User: The target is a fimbrial protein from Gammaproteobacteria. What site does this 71-residue minibinder occupy?

Target: MKKKATYKVASLGFFALMMASTMMDAQGSVQMQGSIIETACAIDVGSRDQTIDMGSLALTQIHRDGQGPVRPFVIRLVNCVLERQNPDKPNWQYFRVTFDGPHDHGLFGVNGQAKGVGLQIQRDDDGEIALPGQVMSVQTLTRGTRDLTYQLRLVANHDALAAGQYYSQLRFKLDYE

Starting binder: MKLKLTEEEKKKFREILDKSPWGQDGGFLFFENGTLEIDLNLTDEEFEELKKVVPEEDKELVEEYRRKKKQ

Folding the sequences together gives this model.
């Protein structure tokens, strides 16, 4: 009565071929997602995923000075070109950077037990302060390698201060025009 | 006492964003091991000023730190 179950052997062999095809499609999918957006530059591998050790800071320095010491970091752009893939389009001229993460009184928020503080990212070239989720002002694109230097500091958000540990996570992106 | 995202949490953070412009022409910054400390070398006046800027529930902790100065 249940003789249709005997076809399992043929189905298993057919199933193995389907699995192999799926693996090849996954490889193609990875390639398609690796560069969906046309860009004038690549971001250096060391810059795409950075960890910054914040260390210890006296609470009284924040109270007295409103901020802690500067910690620089760099986003390195490499292989910048001005020509677009479509030669009928005008050359790339400009780029903009956006930083995003937790929002805290116009600062980047922190997690943990420390209170009354947030992170500020300031562009070294001209002193522009990054606002969470808001694109920064335009910068001129040039060929080759470009180092984008930023000043990072912990700053008072003017809420009540509390001692303790903190950590945070941000994302950034570039837009070309 | 958590000082950073775990490696699994970082992986999840990256994966959520990997199909958007943030993961495709962007990157990630992790800020770790931050500590905001009460300085033990404060004067009595400085401790009183510190008490004004901390939450009410922490004021007794500030007094405890004053009495526990490292000698």
């Amino acid at each position: 009565m249940k003789k249709k179950a005997t076809y399992k052997v043929a189905s298993l062999g057919f199933f193995a071929l389907m699995m192999a095809s799926t693996m090849m499609d996954a490889q193609g999918s990875v390639q398609m997602q690796g560069s969906i957006i046309e860009t004038a530059c690549a971001i250096d591998v060391g810059s795409r995923d950075q960890t910054i050790d914040m260390g210890s800071l006296a609470l009284t320095q924040i109270h007295r000075d409103g901020q802690g010491p500067v910690r620089p970091f760099v986003i390195r752009l490499v292989n910048c070109v001005l020509e677009r893939q479509n030669p009928d389009k005008p050359n790339w001229q400009y780029f903009r950077v956006t930083f995003d993460g937790p929002h805290d009184h116009g600062l980047f928020g922190v997690n943990g037990q420390a209170k009354g503080v947030g992170l500020q990212i300031q562009r070294d070239d001209d002193g522009e302060i990054a606002l969470p989720g808001q694109v920064m002002s335009v910068q001129t694109l040039t060929r080759g390698t470009r180092d984008l230097t930023y000043q990072l500091r912990l700053v008072a958000n003017h809420d009540a201060l509390a001692a303790g540990q903190y950590y945070s996570q941000l994302r950034f992106k570039l837009d070309y025009e | 006492m958590k000082l950073k995202l775990t490696e699994e949490e970082k992986k999840k953070f990256r994966e959520i964003l990997d199909k958007s412009p943030w993961g495709q022409d962007g990157g990630f910054l992790f800020f770790e091991n931050g500590t905001l400390e009460i300085d033990l070398n404060l004067t009595d006046e400085e401790f009183e000023e510190l008490k004004k800027v901390v939450p009410e529930e922490d004021k007794e902790l500030v007094e405890e730190y004053r009495r526990k100065k490292k000698q």

Model: It occupies a groove between target strands running roughly from D49 to A58 and from G164 to L174. The binder's strands pair with both edges, and its helices and loops lie alongside. Every structure here is computed, and every binding outcome is inferred from those models without measurement.

User: The first round puts Q24D in a binder loop. What happens?

Model: Predicted affinity is about the same, so the starting design remains the baseline. Glutamine only grazes target Q33, I36, I37 and R48, while aspartate hydrogen-bonds to R48 through its backbone, with no evident net benefit.

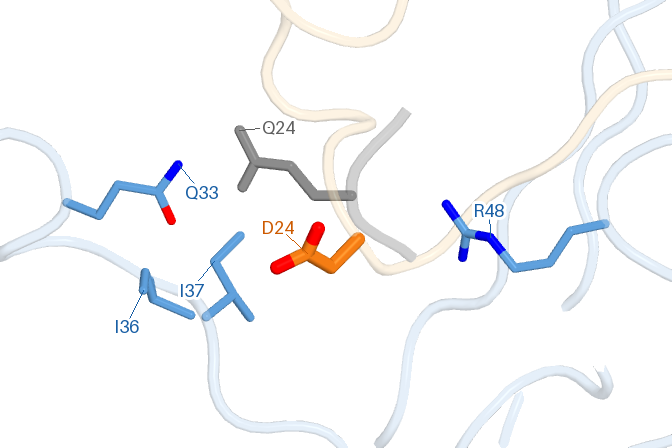
Q24D near target Q33, I36, I37 and R48, with the old side chain gray, the new one orange and target residues blue. Each close-up shows one of several predicted models, with close polar atoms joined by dashes; a bond that most other predictions lack is treated as absent in the text.

User: What about K19D in the first helix?

Model: It is expected to leave affinity essentially unchanged and is not kept. Lysine rests against target Q33, whereas aspartate just brushes M32. Tolerance of a charge reversal suggests a peripheral position.

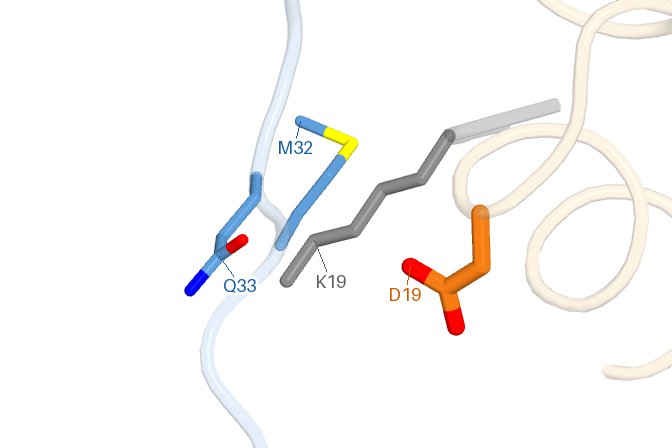
K19D beside target M32 and Q33.

User: And P55S, in the loop after the second helix?

Model: This substitution is expected to enhance affinity and enters the baseline. Proline's contact with target A160 gives way to a backbone hydrogen bond with L161. Serine has the amide hydrogen that proline lacks, and more flexibility, either of which may help the loop settle. Binder L50, V54 and D58 also gain contacts with target T60, L161 and A162, respectively.

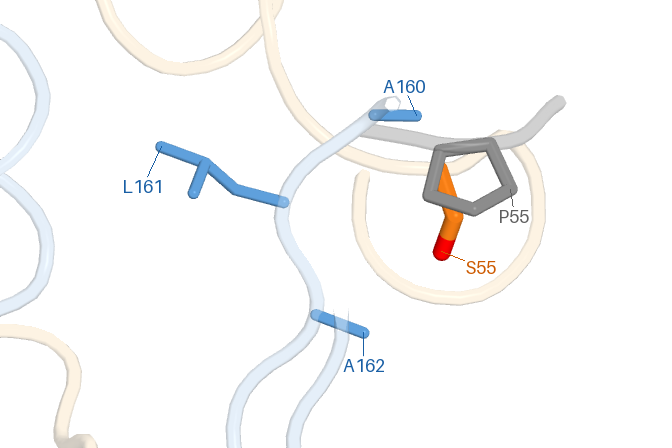
P55S with target A160, L161 and A162.

User: How does L36A in the second strand fare?

Model: It is predicted to bind about as well, and leucine stays. Alanine keeps the backbone bond to target G164 and the contact with L59, but loses L57, A114, V117 and L154. The contacts do not explain why shedding so much hydrophobic packing costs so little.

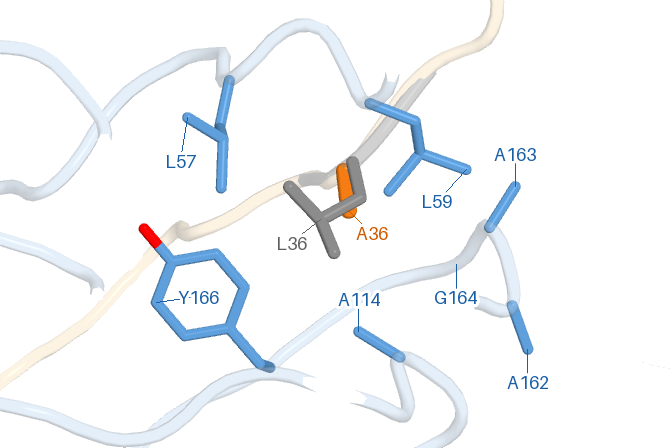
L36A among target L57, L59, A114 and G164.

User: What does D25Q do, just before the first strand?

Model: Predicted affinity holds steady, as does the baseline. Glutamine trades target T39 for I37 and adds hydrogen bonds to D175 and the L174 backbone. Both residues pair backbone to backbone with target L174, which may matter more than the side chain.

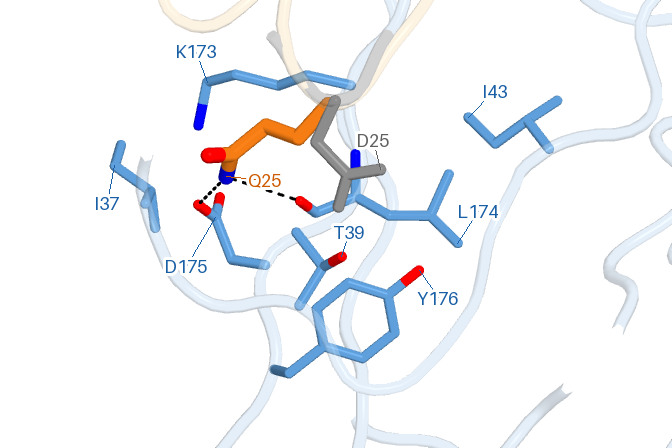
D25Q near target I37, T39, L174 and D175.

User: And F28Y, within that strand?

Model: The design is predicted to bind better, so Y28 is carried forward. Backbone bonds to target R48 and Q50 persist, and tyrosine adds contact with D49. Its hydroxyl plausibly suits this polar neighborhood better than a bare phenyl ring.

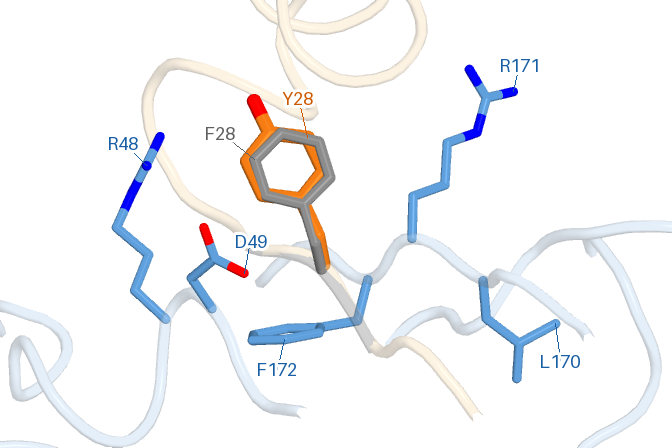
F28Y beside target R48, D49 and R171.

User: What about G26Y/G27M at the start of the strand?

Model: Predicted affinity is lower, and both glycines stay. Y26 reaches target R171 and M27 meets I43, R48 and F172, but binder positions 23 and 26 lose their backbone bonds to target R48. The added bulk may distort this stretch, though neither substitution can be blamed alone.

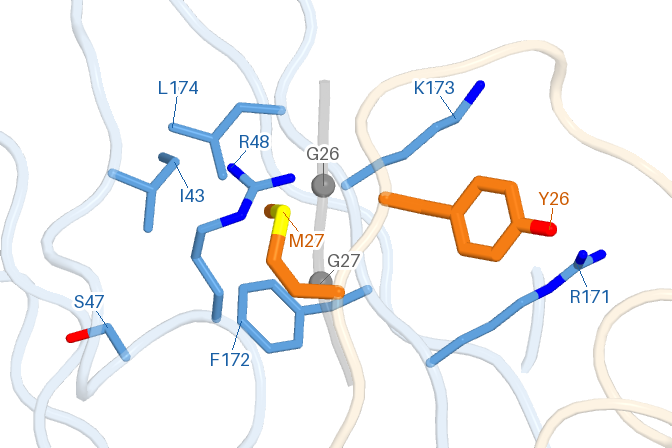
G26Y/G27M among target I43, R48, R171 and F172.

User: How about F30Q/L50I, in the first strand and second helix?

Model: Together they are expected to reduce affinity greatly and are dropped. Q30 keeps its backbone pairing, hydrogen-bonds to target D49 and touches T51, while I50 adds target H63. However, binder L5 loses target Y167 and Q169, and binder L17 loses target R171. Removing the aromatic ring might loosen nearby packing, but this round cannot separate the two changes.

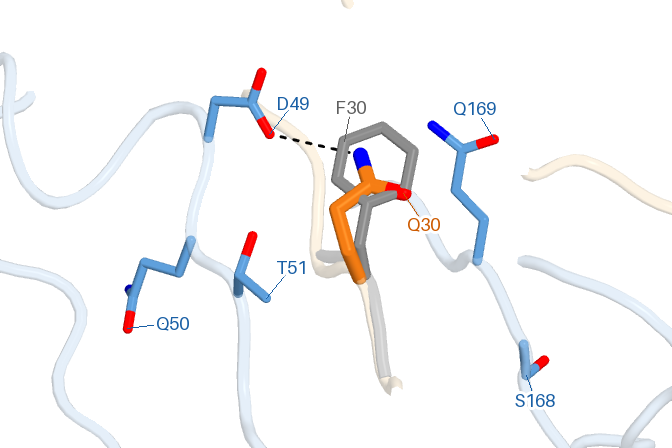
F30Q with target D49, T51 and Q169.

User: What happens with L3W near the amino terminus?

Model: Expected affinity is similar, so L3 remains. Either side chain lies against target Q165, and the larger ring finds no additional partner.

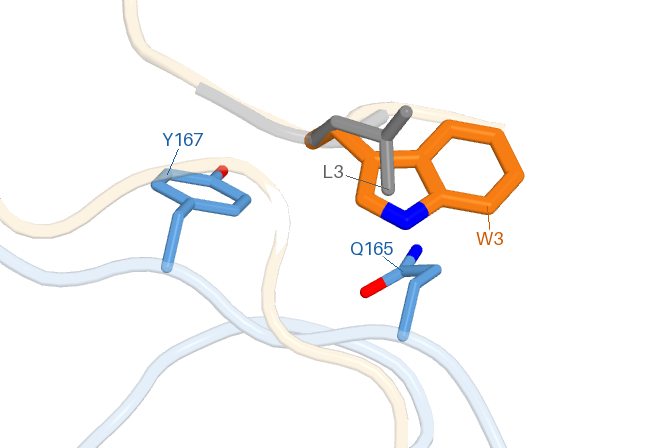
L3W near target Q165 and Y167.

User: And E32L, at the end of the first strand?

Model: This is expected to be a far weaker binder and is discarded. Glutamate touches target T51 and makes backbone bonds with I52 and M54. Leucine instead meets target L119 and S168 and pairs with the S168 backbone, all contacts that binder F31 makes in the baseline. That suggests the hydrophobic side chain turns into the groove and shifts the strand's register.

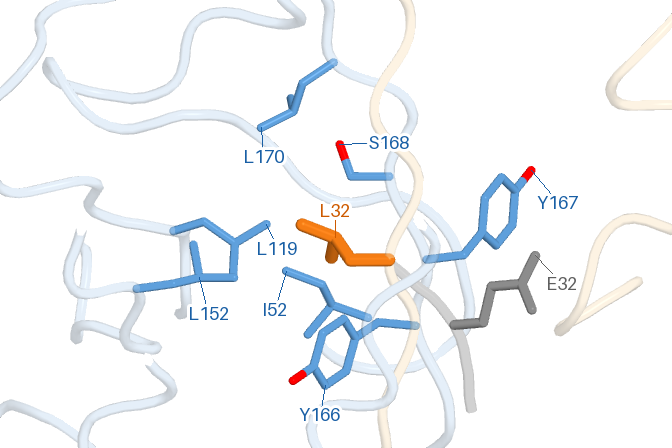
E32L among target I52, L119 and S168.

User: What does D25G/E32P do at those loop and strand positions?

Model: Predicted affinity is much lower, leaving the baseline as it is. G25 retains the backbone bond to target L174 but loses packing there and at T39. P32 still touches target T51, yet loses the bonds to I52 and M54. Proline cannot donate a backbone hydrogen bond, making it a likely cause, although glycine may contribute.

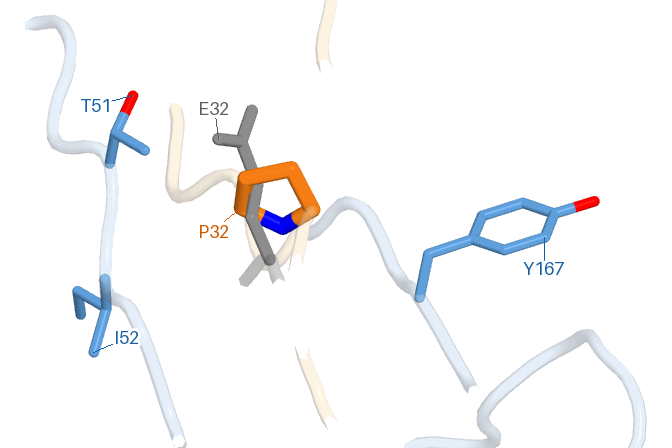
E32P beside target T51, I52 and Y167.

User: What about M1S/L5Y in the opening loop?

Model: The pair is predicted to bind much like the baseline and is not adopted. Position 1 only skims target Q165 either way. Y5 keeps target Y167 and Q169, adds S168 and hydrogen-bonds to the backbone of S168 and Q169, without apparent advantage.

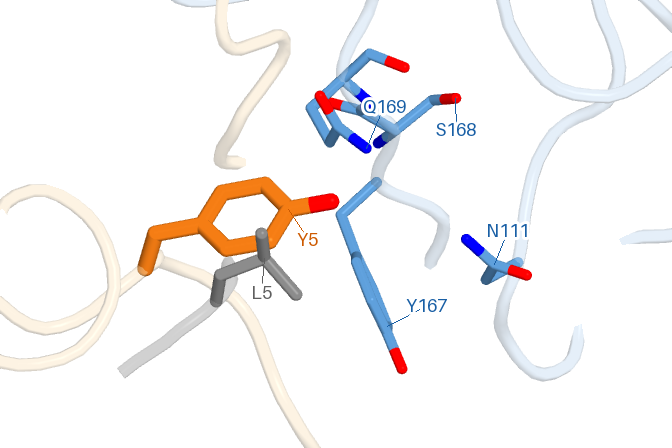
L5Y with target Y167, S168 and Q169.

User: How does F31E in the first strand fare?

Model: It is predicted to bind far worse, so F31 stays. Phenylalanine fills a pocket formed by target I52, M54, L119, L152, S168 and L170. Glutamate keeps only the M54 contact and the backbone bond to S168. It probably leaves this largely hydrophobic pocket underfilled while burying a charge.

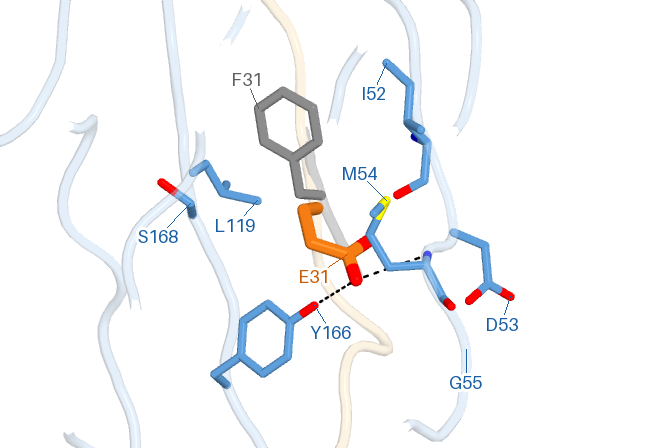
F31E among target I52, M54, L119 and S168.

User: And L5I, back in the opening loop?

Model: This substitution is expected to reduce affinity and is set aside. Isoleucine holds target Y167 but loses Q169, and binder L29 loses target L170. Leucine and tyrosine both reach Q169, so branching next to the backbone may fit less well here.

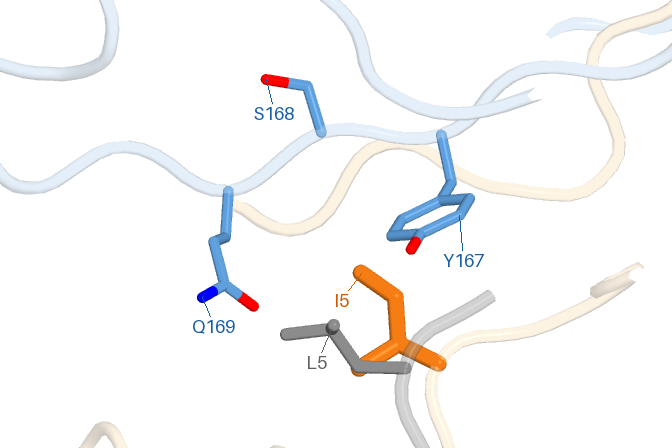
L5I near target Y167, S168 and Q169.

User: What does V53W do in the second helix?

Model: The result is expected to be a weaker binder, and valine is retained. Tryptophan adds packing against target L59, T60 and L161 and a hydrogen bond to H63, which valine already touches. Meanwhile, binder L42 and L50 lose target T60, suggesting that the large ring displaces its neighbors.

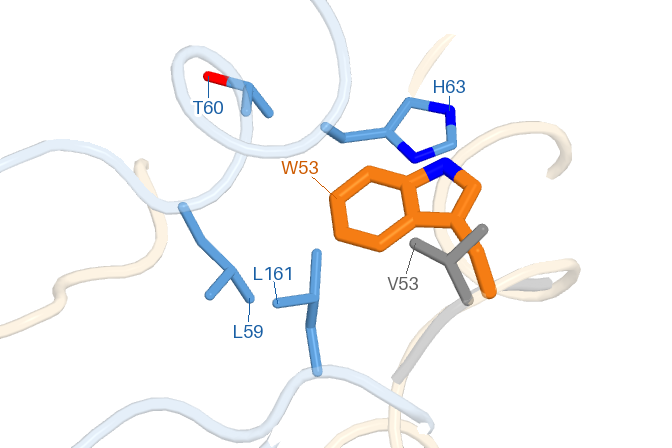
V53W with target L59, T60, H63 and L161.

User: And L17F/D58Q, in the first and third helices?

Model: Predicted affinity is higher, and both join the baseline. F17 lies against target R171 as leucine does, possibly adding a cation–π interaction. Q58 preserves the contact with target A162 and the hydrogen bond to the A163 backbone, and now also nestles against A163. Binder D18 gains a salt bridge to target R48. Either substitution, or both, could be responsible.

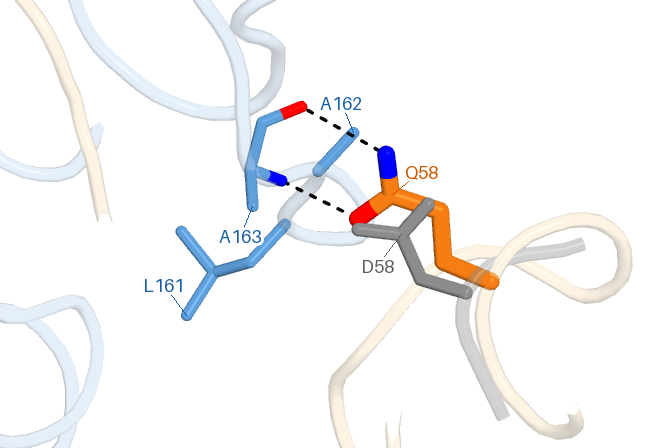
D58Q beside target L161, A162 and A163.

User: Which design is best overall?

Model: The one carrying L17F/F28Y/P55S/D58Q. It is predicted to bind far better than the starting design, with a confidently modelled interface.

Final binder: MKLKLTEEEKKKFREIFDKSPWGQDGGYLFFENGTLEIDLNLTDEEFEELKKVVSEEQKELVEEYRRKKKQ

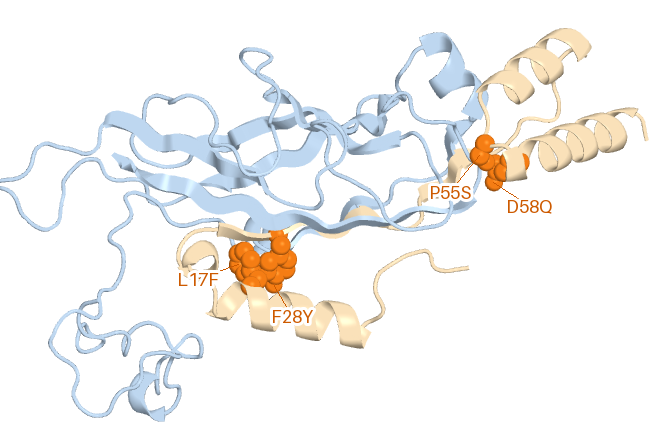
The final complex, with the target pale blue, the binder pale orange and the L17F/F28Y/P55S/D58Q side chains as orange spheres.

User: So what does this target want from a binder?

Model: The predictions favor strands that pair in register with both edges of the groove. Binder L29 and F31 point hydrophobic side chains inward, while polar E32 appears to help preserve the register and Y28 suits the surface at target D49. Binder L36 also fills the groove, though alanine is tolerated.

Around the strands, they favor serine at binder position 55 for backbone bonding to target L161, F17 together with Q58, and a side chain at binder position 5 that spans target Y167 and Q169.

In the binder, they disfavor glutamate at 31, leucine at 32, isoleucine at 5 and tryptophan at 53, along with G26Y/G27M, F30Q/L50I and D25G/E32P. Several of these add local contacts while losing others, so a substitution is best judged across the whole interface.